# Shaping a minibinder against a blue copper domain protein

The target is a blue (type 1) copper domain-containing protein from *Ahniella affigens*, possibly just one domain of it.

Target sequence: MTPQMPCFARFRLRLPLVAVTLLTISNWASAGFDPCAGGSGPVFTVTNQGAGSYVVNGVLDPTLTLVRGCTYPFNITANGHPFVIKTIREAGSDNAYDNGIVGNRTEIGTMTWTVQASTPNVLYYVCEIHTAMSAPINFIDAPPEPPLFASDFE

Starting binder, 63 residues: MATITADDDGNIFVVTADGERWVARFEREPGEPVQLPAIWVDDEGRVYLYVARRDRWRYARRV

Modelled complex:
């Protein structure tokens, strides 16, 4: 269910700015609704804490939520711990999910993931060697318009 | 590019491409691992966060 937020609901400006958006000049500065945070998703920096956990953006084995249609760079420094996107949450060389991914199984380097429309609702990142170094990844479609007022959800 | 991180208390921290810093909170159930949400930016420049497992939206607050 998508609540339709008309672009004119931003009436605080009182002007038909849809017609005048060309006049604002700084298109990137007046970013509209962008499910990919500016054309690509956030960058994930991946390191490891021994053989016990990945550290993703400073967090131990976080569960991620990614949006189909977005591209996500993963900058990996986890020597000895190949970072694999898999269909099951188990170490090993089987069940890698490669669709849309450049650099699956990287230990040091960049994995770039353009999340395809066909992506299942759940996948996992897993070290090829250490099952404990793993967490789920949840996938959503680009969502409908966000809620109009933050206070409605406090 | 934006960056996102979290602490152990469920606070989510975002730095958007323009360098602005944002915070929101997703309370965790006991035993749940930390979750990094998806990020959106609205036409007023506000940061929204979404966690699929909780089916929850939050507006982040600029710090």
């Amino acid at each position: 269910m998508t609540p339709q937020m008309p672009c004119f609901a931003r009436f605080r400006l009182r002007l038909p700015l849809v017609a005048v958006t060309l006049l604002t000049i700084s298109n990137w500065a007046s970013a509209g609704f962008d499910p990919c945070a500016g054309g690509s998703g956030p960058v994930f920096t991946v390191t490891n804490q021994g053989a016990g956990s990945y550290v993703v953006n400073g967090v131990l084995d976080p569960t991620l939520t990614l949006v189909r249609g977005c591209t996500y760079p993963f900058n990996i420094t986890a020597n000895g711990h190949p970072f694999v996107i898999k269909t099951i949450r188990e170490a090993g060389s089987d069940n890698a999910y490669d669709n849309g991914i450049v650099g699956n199984r990287t230990e040091i380097g960049t994995m770039t993931w353009t999340v395809q429309a066909s992506t299942p609702n759940v996948l996992y990142y897993v070290c090829e060697i250490h099952t404990a170094m793993s967490a789920p990844i949840n996938f959503i479609d680009a969502p409908p318009e966000p809620p109009l007022f933050a206070s409605d959800f406090e | 590019m934006a960056t996102i991180t979290a602490d152990d208390d469920g606070n989510i921290f975002v730095v958007t491409a323009d360098g602005e810093r944002w915070v929101a909170r997703f309370e965790r159930e006991p035993g749940e691992p930390v979750q990094l949400p998806a990020i959106w930016v609205d036409d007023e420049g506000r940061v929204y966060l979404y966690v699929a497992r909780r089916d929850r939206w939050r507006y982040a607050r600029r710090v």

The site combines target strand residues, including L64, T65, V67 and I140, with loops around F33–V43, N57–T63 and P143–E154. Every structure and binding effect here is a computed estimate, presumably sensible but never measured.

Each candidate carries mutations in the binder and is compared with the reference, the best design up to that point.

## The N-terminus and the strands

What does A2→E do at the binder's tip? A2 makes a backbone hydrogen bond with target V43. Computed binding stays about level, and the starting design remains the reference. The binder shifts, and E2 keeps the bond while touching target A37 and P42. A bond between backbones probably leaves some freedom in the side chain.

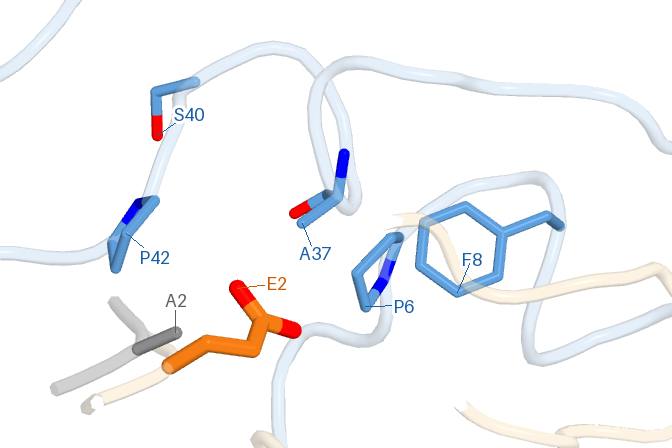
A2→E near target A37, S40 and P42, with the old side chain gray, the new one orange and target residues blue, as in all close-ups. These views use one predicted model apiece and draw its polar contacts as dashes; only those that persist from model to model count as bonds in the text.

How does Y59→F fare in strand 6? Y59 rests against target A150. The candidate is a poorer predicted binder. F59 finds no lasting contact, so tyrosine's hydroxyl may supply the reach or positioning needed here.

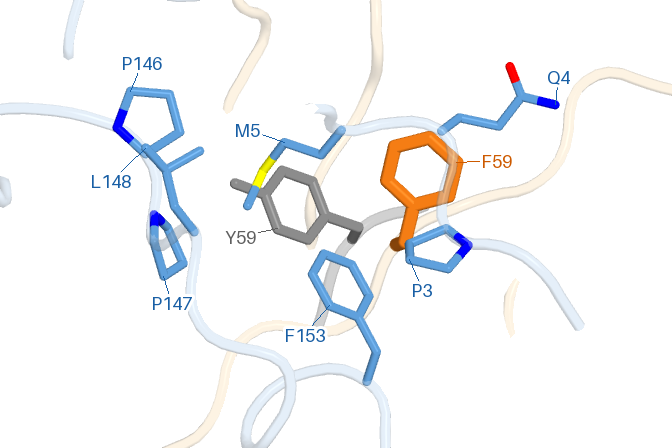
Y59→F with target P146, P147, L148 and F153.

What follows from D42→F in strand 4? D42 only grazes target G32 and F33. Computed binding goes down sharply. F42 gains no stable partner, and the binder moves, parting I39 from target P42 and W40 from target F33. A bulky ring in place of a small charged group may disturb how this strand sits.

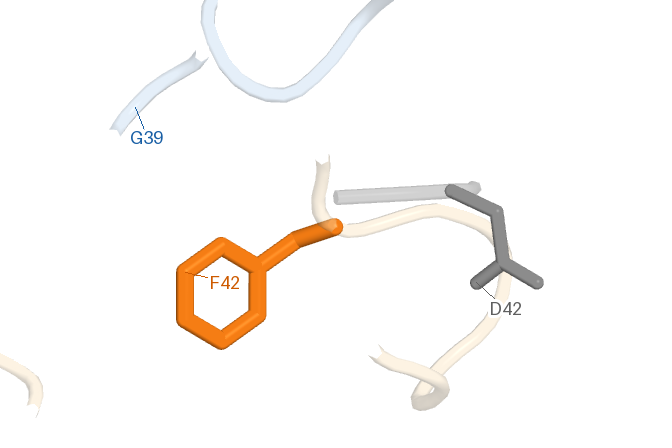
D42→F near target G39, with the old binder superimposed on the new pose.

What about Y48→W together with W57→L? Y48 touches target P146, while W57 lies against target P143 and P147. The pair underperforms badly in silico. In a shifted pose, W48 reaches P146 and A150, but L57 loses steady contact. Aromatic faces stack well on proline rings, which makes the loss of W57 a plausible cause, though neither mutation is tested alone.

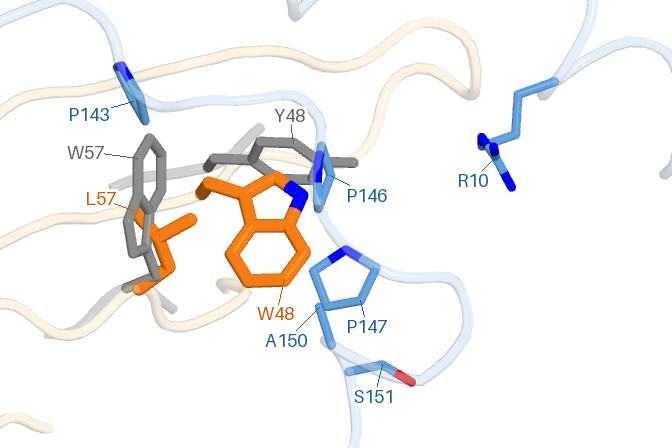
Y48→W and W57→L beside target P143, P146, P147 and A150.

## The loop around position 36 and its neighbors

How do A6→S and L36→D affect the complex? A6 brushes target V59. L36 nestles against target P62 and L64, and its backbone hydrogen-bonds to target T63 and T65. The candidate comes out far behind in the prediction, with no reliable placement on the target. Putting a charge against nonpolar side chains is probably costly, although S6 may contribute.

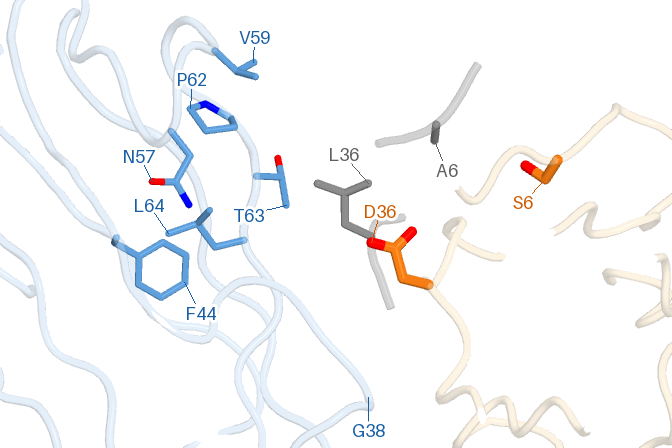
L36→D and A6→S near target V59, P62, T63 and L64.

Where do P37→S and V41→Y lead? P37 lightly touches target T65, and V41 shares a backbone hydrogen bond with target D34. The result is greatly inferior by the score. The binder shifts, S37 still skims T65, and Y41 loses the bond, merely grazing target F33 and D34. The larger ring may displace the strand, or the loop may miss proline's stiffness.

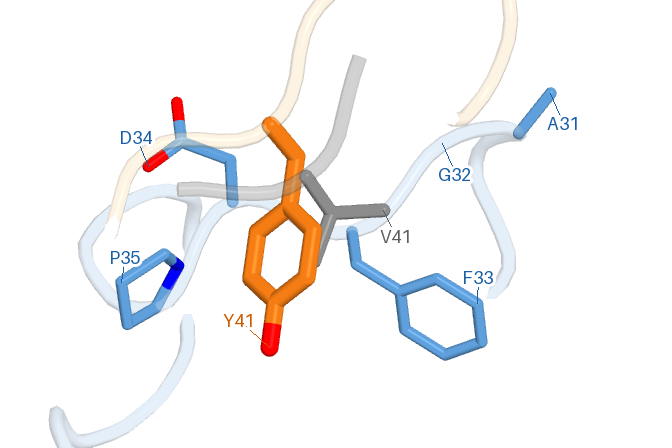
V41→Y beside target G32, F33 and D34.

What happens with L36→F, P37→S and V51→F? L36 sits against target P62 and L64, while P37 and V51 make only glancing contact with target T65. This is a much poorer predicted binder, and its position on the target is uncertain. The added rings could crowd the interface or the binder's own fold, but the blame cannot be divided.

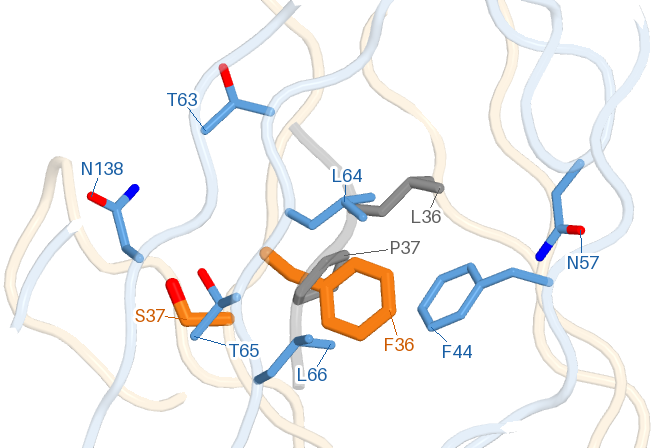
L36→F and P37→S near target T63, L64 and T65, with the candidate superimposed on the reference pose.

## The aromatic face

How does Y48→I combine with Y59→W? These tyrosines touch target P146 and A150, respectively. Computed binding goes down. I48 meets target F33 and P146, W59 trades A150 for P146, and binder V41 loses its bond to target D34. The new shapes may fit less well, despite offering plenty of nonpolar surface.

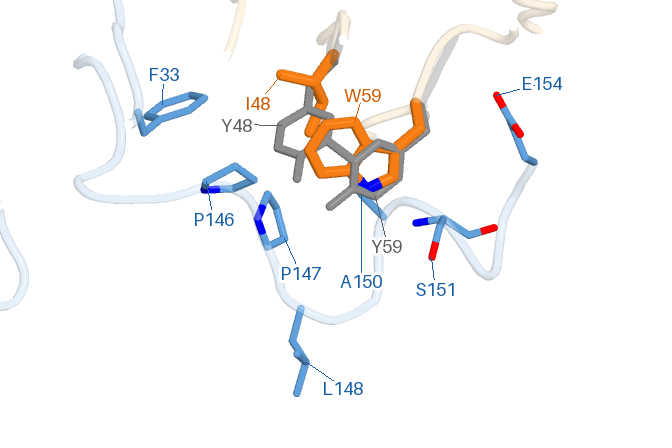
Y48→I and Y59→W among target F33, P146, P147 and A150.

What is the effect of W40→K? W40, in strand 4, lies among target F33, D34, P35, V67, I140 and P143. The candidate is far inferior by the score. K40 retains only P35. A thin, charged chain is probably a poor substitute for a ring in this largely hydrophobic pocket.

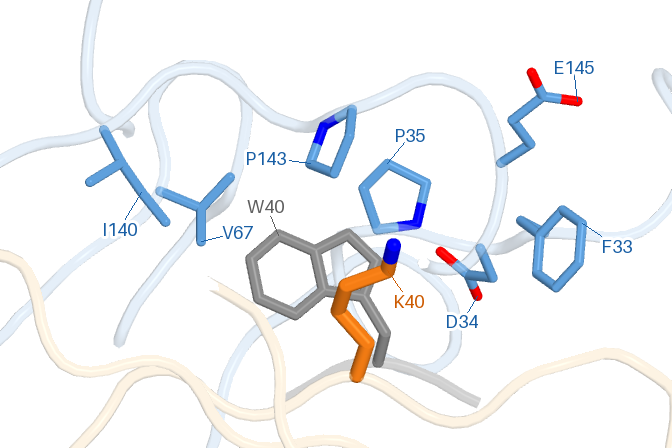
W40→K among target F33, D34, P35, V67, I140 and P143.

And W40→F, replacing the same tryptophan in that pocket? It outperforms the starting design in silico and becomes the reference. F40 keeps the nonpolar partners and gives up only target D34. The pocket seems to suit an aromatic ring, and the smaller one may settle in more easily.

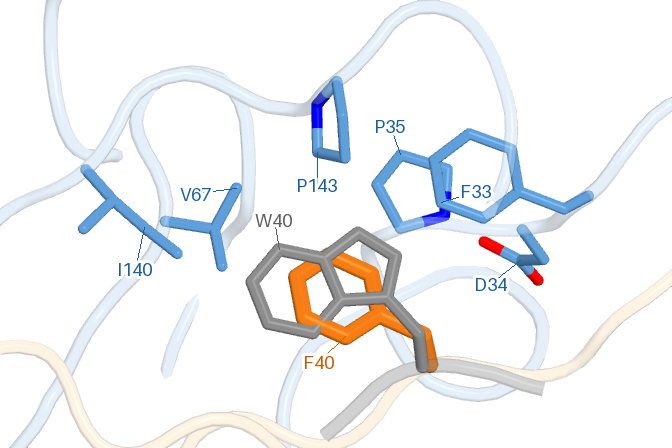
W40→F among target F33, D34, P35, V67, I140 and P143.

## Around the rim of the interface

What comes of T5→L, P37→T and R58→N? T5 hydrogen-bonds to the backbone of target N57, P37 brushes target T65, and R58 has no regular partner. Computed binding drops steeply, and no dependable pose emerges. Leucine lacks threonine's hydrogen-bonding hydroxyl, which may matter, but so may the other mutations.

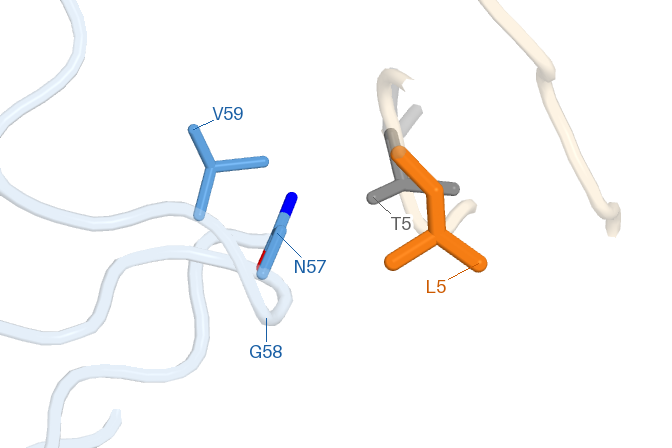
T5→L near target N57, G58 and V59, with the candidate superimposed on the reference pose.

How does the loop respond to L36→P? L36 contacts target P62 and L64 and pairs its backbone with target T63 and T65. The candidate falls far behind in the prediction and cannot be placed with confidence. Proline has no backbone NH to donate and restricts the chain's shape, so it probably breaks that pairing.

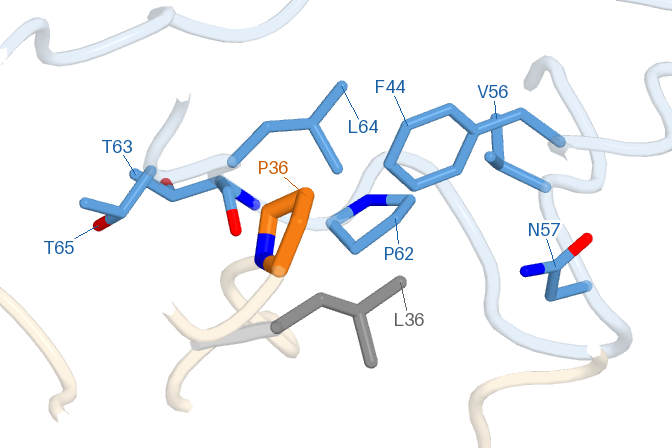
L36→P near target P62, T63, L64 and T65, with the candidate superimposed on the reference pose.

What does R56→Y change? R56, in strand 6, makes no sustained contact with the target. The candidate underperforms in silico. Y56 makes none either, while binder T5 loses its bond to target N57. The local contacts do not explain this distant effect.

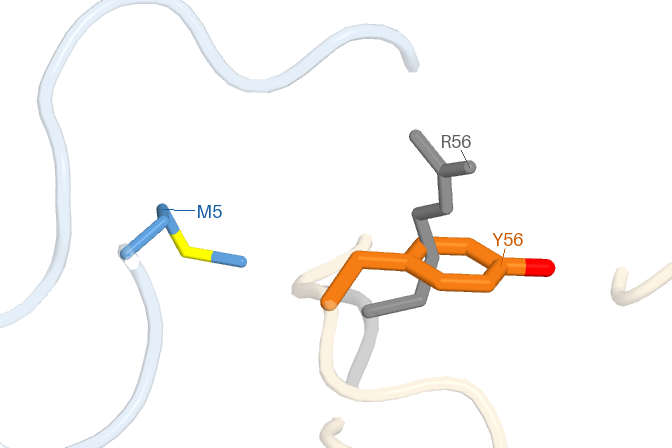
R56→Y near target M5, with the old binder superimposed on the new pose.

How do M1→Q, A2→S and Y48→W work together? In the reference, M1 touches target S40 and V43, A2 touches target P42 and bonds to V43, and Y48 meets target F33, P146 and P147. The candidate is superior by the score, so all three mutations join F40 in the new reference. Q1 and S2 keep only the V43 interactions, W48 rests on F33 and P146, and binder D43 gains a backbone bond to target G32. That bond or the broader ring may help, but no single mutation can be credited.

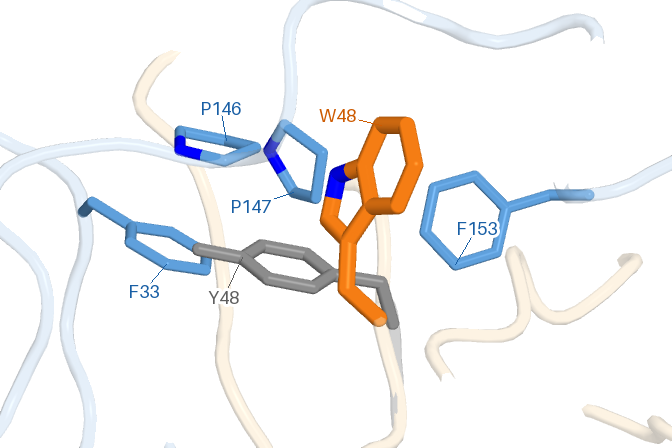
Y48→W beside target F33, P146, P147 and F153.

What if D43→S accompanies W48→L? D43 touches and bonds to target G32, and W48 lies on target F33 and P146. The prediction is roughly a tie, and the reference stands. L48 keeps both partners. S43 still touches G32 without the bond, while binder I39 gains a backbone bond to target A37 and binder Y59 meets target A150. Gains may offset losses, and position 48 appears not to require a ring.

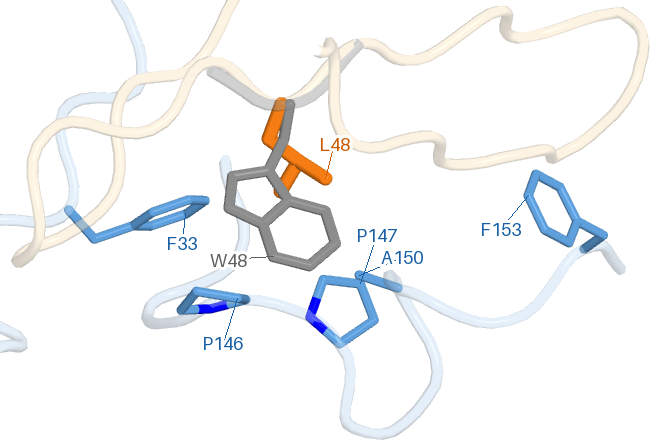
W48→L beside target F33, P146, P147 and A150.

## Where the loop meets strand 4

What difference does L36→I make? L36 presses on target P62 and L64, with backbone bonds to target T63 and T65. Computed binding goes down. I36 preserves all of these, but binder I39 leaves target A37, and binder F40 leaves target V67 and I140 as W57 reaches I140. Branching closer to the backbone may nudge the adjoining strand.

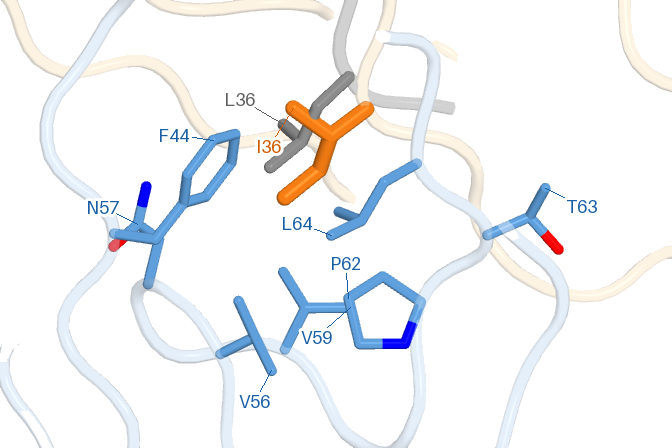
L36→I among target V56, P62, T63 and L64.

How do A38→V and F40→P fare? A38 touches target T65, and F40 occupies the pocket of target F33, P35, V67, I140 and P143. The candidate underperforms severely in silico, with no trustworthy pose. Proline removes the aromatic ring and probably distorts the strand, though V38 could also play a part.

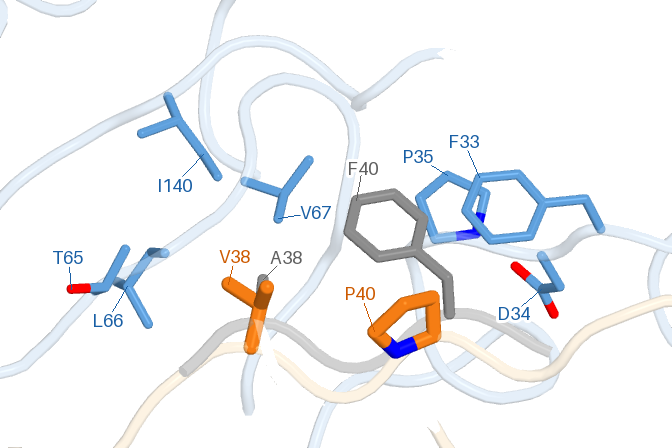
A38→V and F40→P near target F33, P35, T65, V67 and I140.

What does L36→I do alongside I39→M? L36 lies against target P62 and L64, and I39 against target A37 and P42. The pair comes out ahead in the prediction and becomes the reference. I36 keeps leucine's contacts and bonds, while M39 holds only P42. Binder F40 exchanges target V67 and I140 for P147, W57 gains I140, and V41 loses its bond to target D34.

Since I36 alone is unfavorable, M39 makes the difference in this setting. Its flexible, unbranched chain may ease the fit, although the contacts do not show how.

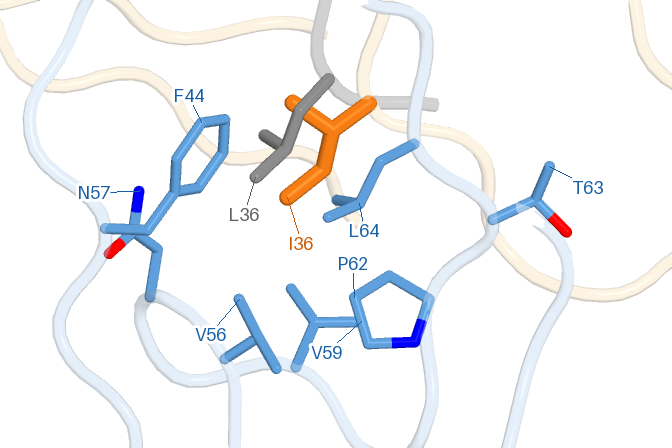
L36→I among target V56, V59, P62, T63 and L64.

## The complex as a whole

That last candidate is the best overall, carrying M1→Q, A2→S, L36→I, I39→M, W40→F and Y48→W. It is a far better predicted binder than the starting design, and its interface is modelled with confidence.

Final sequence: QSTITADDDGNIFVVTADGERWVARFEREPGEPVQIPAMFVDDEGRVWLYVARRDRWRYARRV

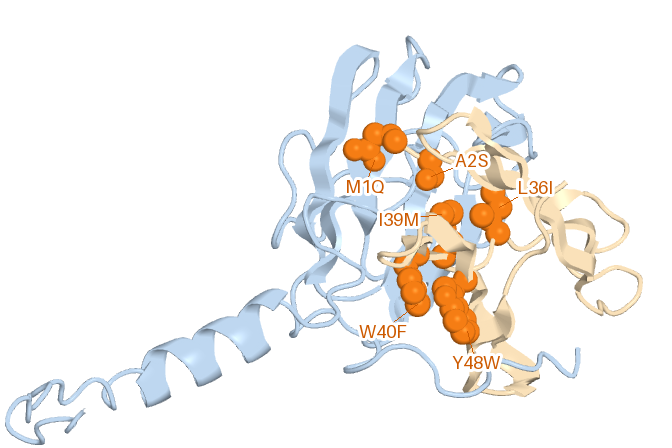
The final complex, with the target pale blue, the binder pale orange and side chains that differ from the start as orange spheres.

## What this target wants

The predictions favor backbone pairing backed by nonpolar packing. Binder positions 34 and 36 pair with target T63 and T65, while the N-terminal residues bond to target V43 and N57. Position 36 suits an aliphatic side chain against target P62 and L64: leucine, or isoleucine when methionine occupies position 39.

They also favor aromatic rings on the target's proline-rich surface. Phenylalanine is preferred at binder position 40, beside target F33, P35 and P143. Binder W57 covers target V67, I140, P143 and P147 in the final model, and Y59 is worth keeping against target A150. Position 48 seems to accept several large hydrophobic residues, and position 2 tolerates polar ones.

The predictions argue against proline at 36, lysine at 40, phenylalanine at 42 and tyrosine at 56. Less certainly, because these come only in combinations, they disfavor aspartate or phenylalanine at 36, proline at 40, tyrosine at 41 and replacing T5, P37 or W57.